Mutations in a nanobody directed against a DUF7716 domain-containing protein

The surface covered by the binder joined loop, strand and helical segments of the target, a DUF7716 domain-containing protein from Oscillospiraceae, and mixed acidic with hydrophobic side chains. The binder was a nanobody (VHH). All structures, and all gains, losses and neutral effects described here, were computed rather than measured.

Target sequence, possibly one domain of the protein: MENMQITTIKDALINAPNLLWSDSLFLPDTLIWELETKAVICDPDDVESEDDEIPQIAKEMGLPLSIGIQDIQQVMDNARQQVEDCSIEQLFEAFLYYYDNDAFIEF

Starting nanobody sequence: EVQLVESGGGLVQAGGSLRLFCAASGFTLKRAAMAWLRQAPGKRREWVALILRAGSTEYADSVKDRFTISRDNAKNTVSLQMNSLKPEDTAIYFCARILPTGSILWGQGTQVTVSS

A model of the two together, with the target as the first chain:
């Protein structure tokens, strides 16, 4: 399977260094996200028709929101530069802050 | 600094209409889940309308088909169009941002009074 994987936010954050920078993480439009929130990583340009804005798997799983893997990689790197031995909870906090603010969190 | 400031409240006759506005500063609304809530005298605060990050909307049963929430990303505002107003709609109306953690950032509120 070339560039599609069903995952969780937790696993995406932990494995970010090993993911393709050109992929995106697709996320549900729910009020609250948790570490175990299901998500999909895939090529955001892999759409079925010119009118589709997101990949079919993201549509089928109800995942209309997205963030680039490159952005996630930068956020995780930034968090680890500020705090040695970042916990998954700190990485999650940094991710949520970046998603909401387009800025890196300061611990 | 992050702020939410409501406006557009006032006194209106039953059956009338009013539009509330919520201006956001310190963050961009287009990816924010936003809500309107209200608190009538002697009652607890209740949700009224919600707009999700991708634009889907939800309404409390008591206001469904009368109120419309919308987001204007160019002006960084959320609005609440209130039609067919009833005296029981009298309340302080609050704009709120709902963070993915479940935490809520509140505005100061704007008074709506519907006279019979």
């Amino acid at each position: 399977m070339e560039n599609m994987q069903i995952t969780t936010i937790k696993d995406a954050l932990i494995n970010a260094p090993n993911l393709l920078w050109s992929d995106s993480l697709f996320l549900p439009d729910t009020l609250i996200w948790e570490l175990e929130t299901k998500a999909v990583i895939c090529d955001p340009d892999d759409v079925e028709s010119e009118d589709d804005e997101i990949p079919q798997i993201a549509k089928e799983m109800g995942l209309p929101l997205s963030i680039g893997i490159q952005d996630i990689q930068q956020v995780m790197d930034n968090a680890r530069q500020q705090v040695e031995d970042c916990s998954i909870e700190q990485l999650f906090e940094a991710f949520l802050y970046y998603y909401d603010n387009d800025a890196f969190i300061e611990f | 600094e992050v702020q939410l400031v409501e406006s557009g409240g006032g006194l209106v006759q039953a059956g009338g209409s009013l539009r509330l506005f919520c201006a956001a500063s310190g963050f961009t609304l287009k990816r924010a889940a936003m809500a309107w809530l209200r608190q009538a005298p002697g009652k607890r605060r209740e949700w009224v309308a919600l707009i999700l990050r991708a634009g889907s909307t939800e309404y409390a049963d008591s206001v469904k088909d009368r109120f419309t929430i919308s987001r204007d990303n160019a002006k960084n505002t959320v609005s609440l169009q209130m039609n067919s107003l009833k005296p029981e709609d009298t309340a302080i109306y609050f704009c709120a941002r709902i963070l993915p953690t479940g935490s809520i950032l509140w505005g100061q509120g704007t008074q709506v009074t519907v006279s019979s």

Numbering runs sequentially along each chain, not by an antibody scheme. In the starting model, the binder's CDR2 lay against the target's loop residues Asp29 to Leu31, along with Pro64 and Leu65. CDR3 reached the target's Leu31 and Trp33 and its helical Leu96 and Asp100, while CDR1 met the target's Tyr99 and Asp102. Each mutant was built on and compared with the current lead, initially the starting design.

Mutant 1. Changing threonine 101 to serine in CDR3 gave a better predicted binder, which became the current lead. Both side chains only grazed the target's Ile32 and Leu96, although the binder's Leu99 now rested against the target's Asp100. Serine keeps the hydroxyl but lacks threonine's branching methyl group, which may have let the loop settle differently. The contacts at position 101 itself did not explain the gain.

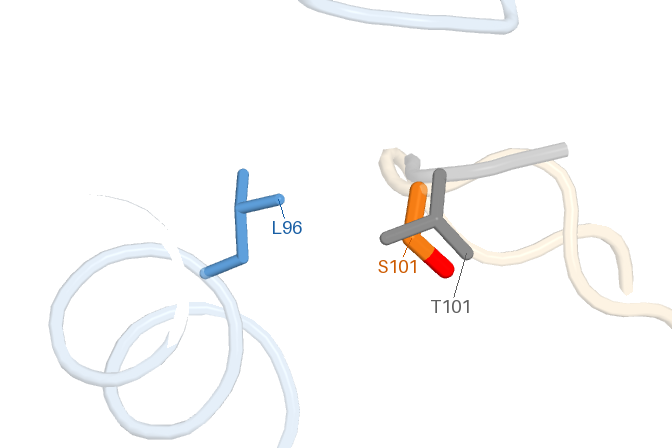
Threonine 101 to serine beside the target's Leu96, with the old side chain in gray, the new one in orange and target residues in blue. Here and below, any dashes link polar atoms that lie close in one sampled model; the text counts only contacts that most of the models share.

Mutant 2. Leucine 50 to arginine and alanine 54 to asparagine in CDR2, with serine 101 to asparagine in CDR3, produced a far poorer predicted binder. The complex could not be modelled reliably. In the lead, Leu50 had brushed the target's Leu31, and Ala54 had fitted against the target's Asp29 and Pro64, its backbone hydrogen-bonded to Asp29. Larger polar groups may have suited these sites badly, but no single mutation could be blamed.

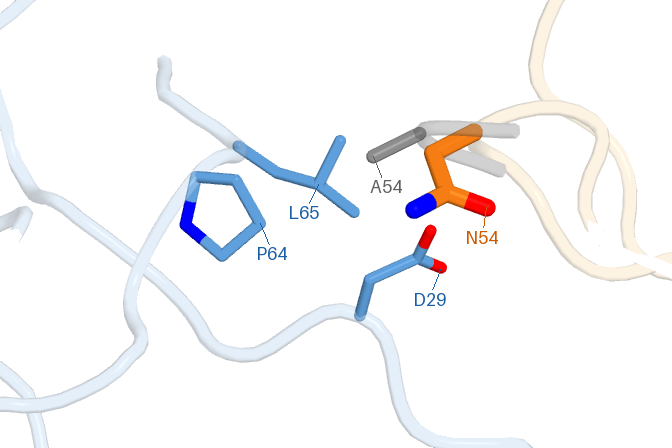
Alanine 54 to asparagine, with the target's Asp29, Pro64 and Leu65.

Mutant 3. Arginine 31 to histidine in CDR1, combined with isoleucine 98 to leucine and leucine 99 to glutamate in CDR3, made a poorer predicted binder. Arg31 had lain along the target's Tyr99, hydrogen-bonded to its backbone and formed a salt bridge with the target's Asp102, whereas the shorter histidine scarcely reached Tyr99. Leu98 preserved the contact with the target's Leu31. Glu99 still lay against the target's Asp100, but now brought two negative charges together. That repulsion and the lost arginine contacts were both plausible causes.

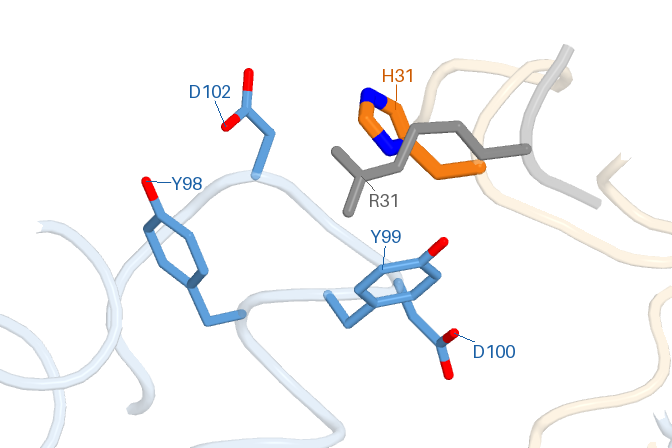
Arginine 31 to histidine, with the target's Tyr98, Tyr99, Asp100 and Asp102.

Mutant 4. With leucine 52 to lysine and glycine 55 to asparagine in CDR2, and leucine 99 to phenylalanine in CDR3, the nanobody was a better predicted binder. All three mutations were carried forward. Lys52 gave up leucine's contact with the target's Leu31 but stayed against the target's Asp29, which position 55 continued to touch only lightly. Phe99 met the target's Asp100 as leucine had. A positive charge near Asp29 may have helped, although no salt bridge was seen and the contributions could not be separated.

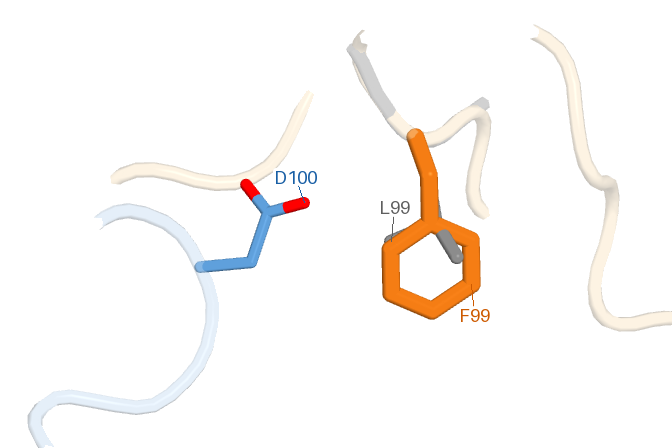
Leucine 99 to phenylalanine, next to the target's Asp100.

Mutant 5. The single CDR2 mutation arginine 53 to phenylalanine yielded a far poorer predicted binder. No dependable binding arrangement emerged. Arg53 had hydrogen-bonded to the backbone of the target's Thr30 and Leu31, leaned on its Leu65, and bonded to its Asp29 through the main chain. A phenyl ring offers hydrophobic surface but cannot donate hydrogen bonds, so the result suggested that arginine's polar end helped anchor the target loop.

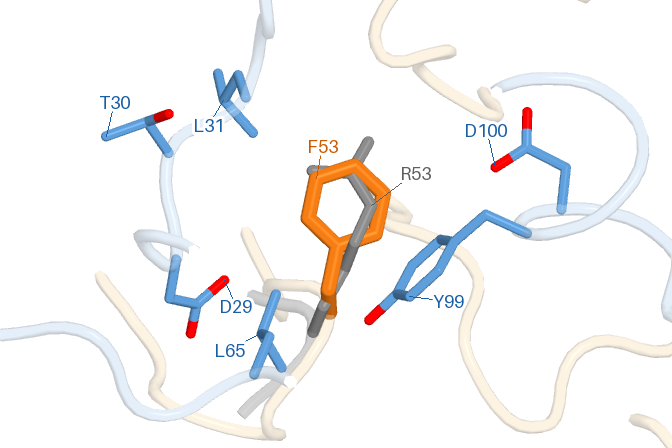
Arginine 53 to phenylalanine, among the target's Asp29, Thr30, Leu31, Leu65, Tyr99 and Asp100.

Mutant 6. Leucine 50 to lysine, phenylalanine 99 to alanine and serine 101 to threonine together gave a poorer predicted binder. Leu50 had been seated against the target's Leu31 in this lead, and lysine made only marginal contact there. Ala99 was too short to keep more than a faint contact with the target's Asp100. Thr101 moved onto the target's Leu96 and the binder's Lys52 reached the target's Leu31, evidently without compensating. Reduced packing was a possible cause, as was reversing the mutation favored in mutant 1.

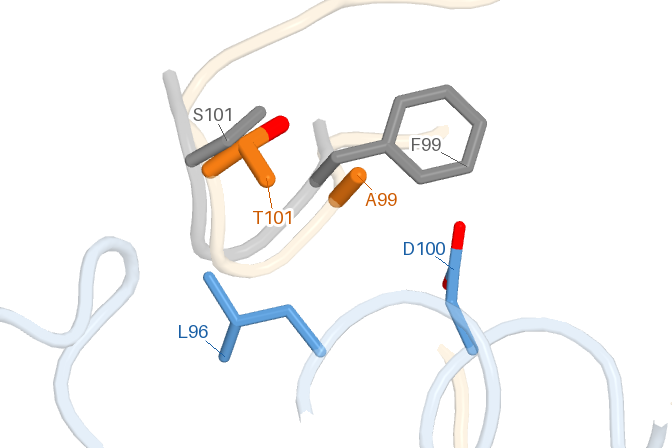
Phenylalanine 99 to alanine and serine 101 to threonine, with the target's Leu96 and Asp100.

Mutant 7. Lysine 52 to arginine, arginine 53 to lysine and phenylalanine 99 to leucine resulted in a poorer predicted binder. Arg52 added a hydrogen bond to the backbone of the target's Asp29. Lys53 kept the bonds to the target's Asp29 and Thr30 and the contact with Leu65, and newly met Trp33 and Tyr99, but lost the bond to the Leu31 backbone. Leu99 remained against the target's Asp100, while the binder's Pro100 left the target's Leu96. Lysine's single amine may have been unable to replace arginine's broader hydrogen-bonding group, despite the same charge.

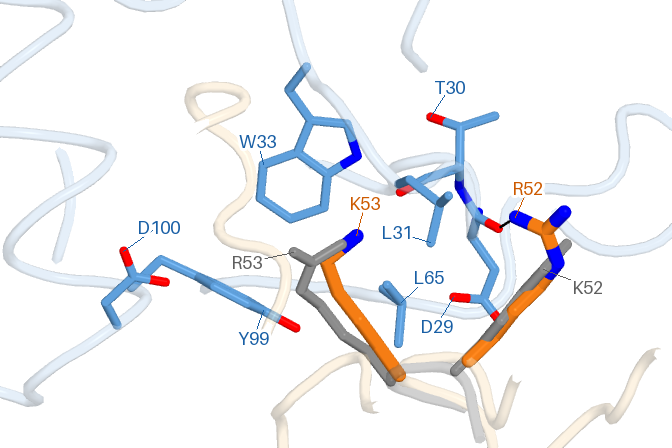
Arginine 53 to lysine and lysine 52 to arginine, with the target's Asp29 to Leu31, Trp33, Leu65, Tyr99 and Asp100.

Mutant 8. On its own, phenylalanine 99 to leucine left predicted binding essentially unchanged, and the current lead kept phenylalanine. The ring's contact with the target's Asp100 gave way to glancing contacts with its Leu31 and Asp100. An aromatic ring therefore seemed unnecessary here. By inference, the CDR2 mutations were the likelier source of both the gain in mutant 4 and the loss in mutant 7.

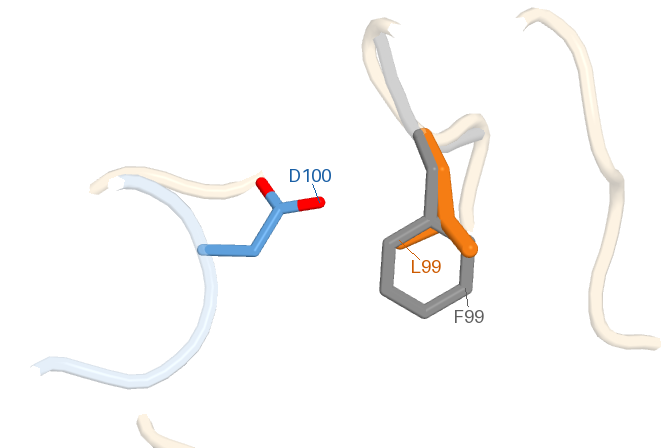
Phenylalanine 99 to leucine, next to the target's Asp100.

Mutant 9. Changing proline 100 to leucine in CDR3 gave a far better predicted binder, and it became the current lead. Leucine kept proline's backbone-to-backbone hydrogen bond with the target's Trp33 and its packing against the target's Trp33, Leu96 and Asp100. It also reached the target's Tyr99 and made a backbone hydrogen bond to Asp100. Elsewhere, the binder's Arg53 gained a salt bridge with the target's Asp100, and the binder's Arg31 lost its bridge with the target's Asp102. Leucine probably filled this hydrophobic site more completely, while also supplying the backbone NH that proline lacks.

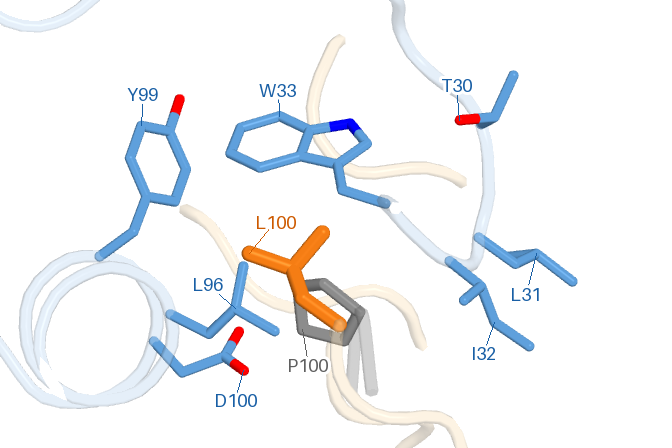
Proline 100 to leucine, among the target's Thr30 to Trp33, Leu96, Tyr99 and Asp100.

Mutant 10. Three CDR3 mutations, arginine 97 to leucine, serine 101 to tryptophan and glycine 102 to arginine, made a far poorer predicted binder. Arg97 had held the target's Asp100 through a salt bridge and a hydrogen bond to its backbone, whereas leucine made no lasting contact. Trp101 lay against the target's Leu96 and Tyr97, and Arg102 met the target's Ile32 and formed a salt bridge with its Glu34. However, the binder's Leu100 lost its backbone bond with the target's Trp33. The new peripheral contacts apparently could not make up for the central ones.

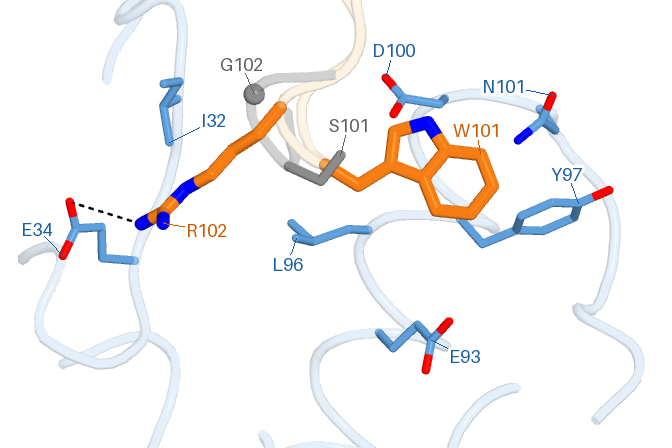
Serine 101 to tryptophan and glycine 102 to arginine, with the target's Ile32, Glu34, Glu93, Leu96, Tyr97 and Asp100.

Mutant 11. Arginine 53 to histidine, isoleucine 98 to methionine and leucine 100 to tyrosine led to a poorer predicted binder. His53 hydrogen-bonded to the target's Asp29 but no longer to the backbone of its Thr30 and Leu31, and Met98 lost isoleucine's contact with that leucine. Tyr100 spread across the target's Thr30 to Trp33 and bonded to the Thr30 backbone, but lacked the main-chain bond with Trp33. The binder's Ser101 gained a backbone bond to the target's Asp100, yet the salt bridges from positions 53 and 97 were gone. Any of these losses could have outweighed tyrosine's wider contact.

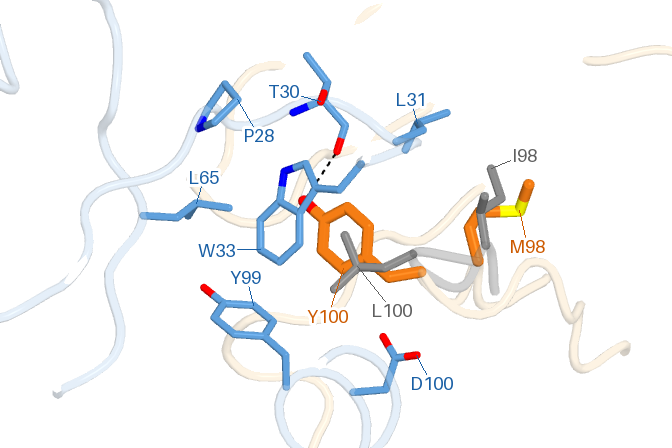
Leucine 100 to tyrosine and isoleucine 98 to methionine, with the target's Thr30, Leu31, Trp33, Leu65, Tyr99 and Asp100.

Mutant 12. Leucine 100 to isoleucine alone gave a poorer predicted binder. Isoleucine touched the same target residues plus Ile32, and the binder's Ser101 gained a backbone bond to the target's Asp100. However, the main-chain bond with the target's Trp33 disappeared, as did the salt bridge from the binder's Arg53. Since the two side chains are isomers, shape was the likely cause, with isoleucine's branch next to the backbone perhaps altering how the loop sat.

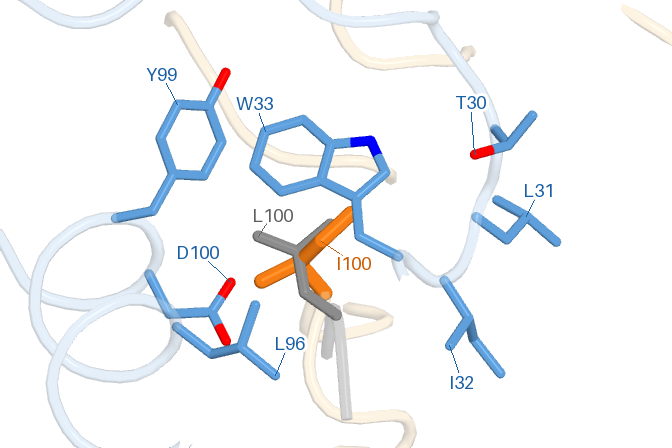
Leucine 100 to isoleucine, among the target's Thr30 to Trp33, Leu96, Tyr99 and Asp100.

Mutant 13. The combination of alanine 54 to tyrosine, asparagine 55 to lysine and leucine 100 to tyrosine was a far poorer predicted binder. Tyr54 retained alanine's contacts with the target's Asp29 and Pro64, and Lys55 stayed at the fringe of Asp29. Tyr100 again bonded to the backbone of the target's Thr30 and lacked the main-chain bond with its Trp33. The rings may have been too bulky, but the contacts did not readily explain so large a drop.

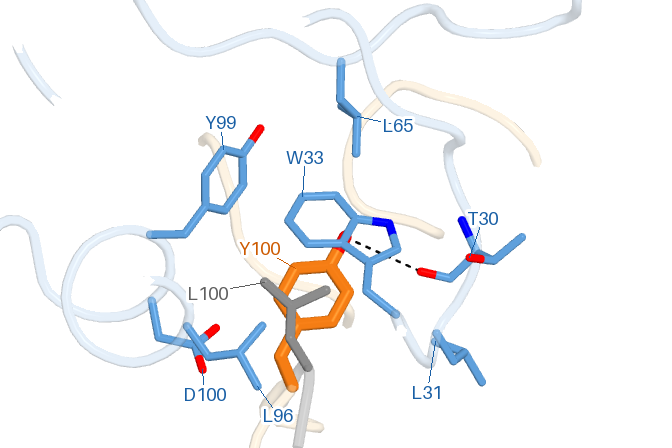
Leucine 100 to tyrosine, with the target's Thr30, Leu31, Trp33, Leu65, Leu96, Tyr99 and Asp100.

Mutant 14. Serine 56 to tyrosine in CDR2, with leucine 100 to alanine and glycine 102 to tyrosine in CDR3, produced a far poorer predicted binder. Its position on the target could not be established. Ser56 and Gly102 had only skimmed the target's Asp29 and Ile32, respectively, whereas Leu100 had been central. Alanine would leave much of leucine's site empty, although the two tyrosines may also have interfered.

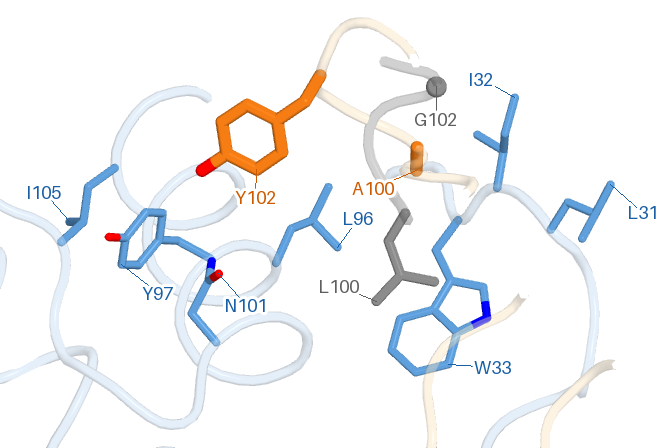
Leucine 100 to alanine and glycine 102 to tyrosine, laid onto the earlier design's pose, with the target's Leu31 to Trp33, Leu96 and Tyr97.

Mutant 15. With leucine 50 to tyrosine, alanine 54 to proline and leucine 100 to isoleucine, the nanobody was a far poorer predicted binder. Tyr50 stayed against the target's Leu31, and Ile100 kept the backbone bond with the target's Trp33 this time but missed its Tyr99. Pro54 lost alanine's contacts with the target's Asp29 and Pro64 and only grazed Leu65, while the binder's Arg53 lost its bonds to the target's Asp29 and Thr30. The drop exceeded that for isoleucine alone, plausibly because proline, with no backbone NH, disrupted the grip of CDR2.

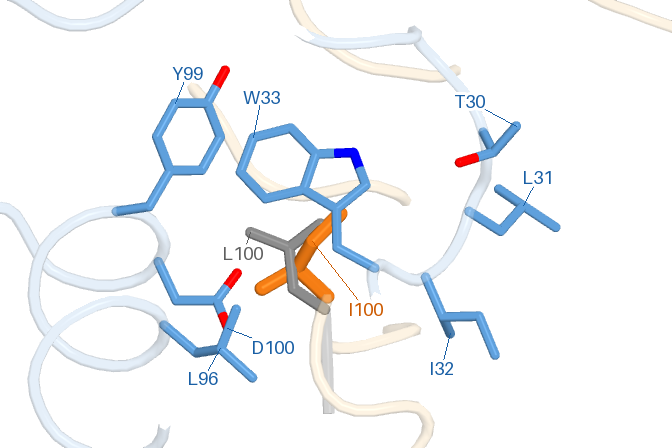
Leucine 100 to isoleucine, with the target's Thr30 to Trp33, Leu96, Tyr99 and Asp100.

Mutant 16. As a single mutation, leucine 100 to arginine gave a far poorer predicted binder. No trustworthy model of the complex was obtained. Although the target's acidic Asp100 was close, leucine had also been bordered by the target's Trp33, Leu96 and Tyr99. A long, charged side chain was probably hard to accommodate among them, especially with the binder's Arg53 and Arg97 already paired with that aspartate.

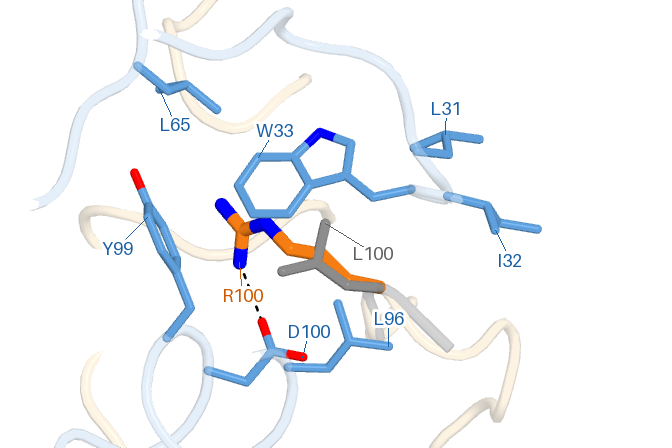
Leucine 100 to arginine, with the target's Leu31 to Trp33, Leu65, Leu96, Tyr99 and Asp100.

Mutant 17. Serine 56 to tyrosine, leucine 100 to serine and serine 101 to leucine made a far poorer predicted binder. Tyr56 settled against the target's Asp29, which the binder's Lys52 left, and Leu101 met the target's Glu93 and Leu96. Ser100 hydrogen-bonded to the target's Asp100 and still touched its Leu96, but lost the packing with Trp33 and Tyr99 and the backbone bond with Trp33. Hydrophobic bulk one position along apparently did not replace leucine at position 100, though the effects were not isolated.

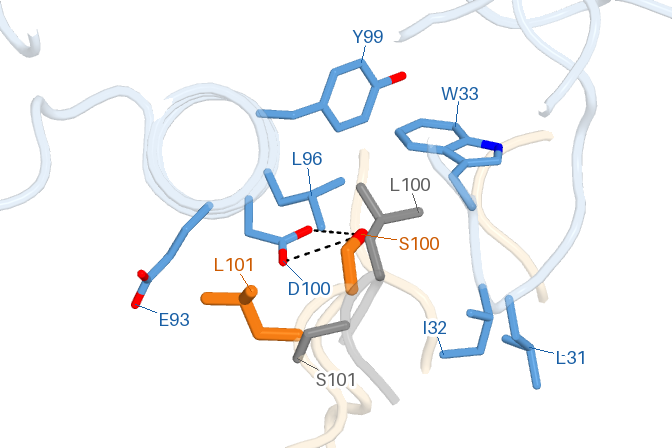
Leucine 100 to serine and serine 101 to leucine, with the target's Leu31 to Trp33, Glu93, Leu96, Tyr99 and Asp100.

Mutant 9 was the best design overall and a far better predicted binder than the start, with a confidently modelled interface. It carried leucine 52 to lysine, glycine 55 to asparagine, leucine 99 to phenylalanine, proline 100 to leucine and threonine 101 to serine.

Final nanobody sequence: EVQLVESGGGLVQAGGSLRLFCAASGFTLKRAAMAWLRQAPGKRREWVALIKRANSTEYADSVKDRFTISRDNAKNTVSLQMNSLKPEDTAIYFCARIFLSGSILWGQGTQVTVSS

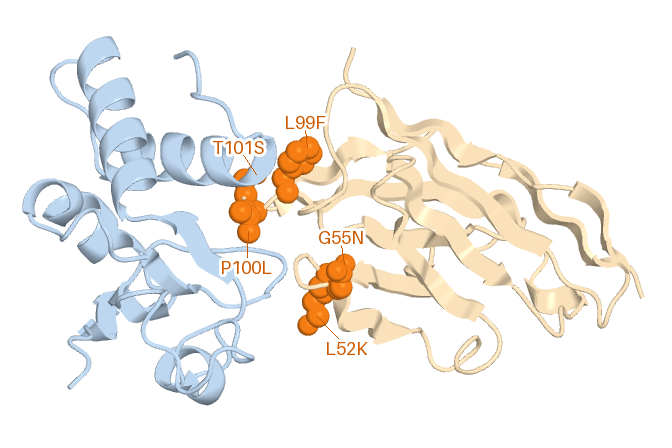
The whole final complex, with the target in pale blue, the binder in pale orange and side chains that differ from the start as orange spheres.

For this target, the predictions favored leucine at binder position 100, seated among the target's Trp33, Leu96 and Tyr99, with its backbone bonded to the target's Trp33 and Asp100. They also favored arginine at binder position 53, linking the backbone of the target's Thr30 and Leu31 to its Asp100. Evidence from combined mutations supported keeping the binder's Arg97 against the target's Asp100, Leu50 and Ile98 against the target's Leu31, Ala54 and Lys52 beside the target's Asp29, and Arg31 on the target's Tyr99. Serine was preferred to threonine at binder position 101, and position 99 accepted phenylalanine or leucine.

The predictions most clearly disfavored phenylalanine at binder position 53 and arginine, proline or isoleucine at position 100. Less directly, they argued against small residues or tyrosine at 100, an acid at 99, proline at 54, and bulky peripheral additions made at the expense of the central contacts.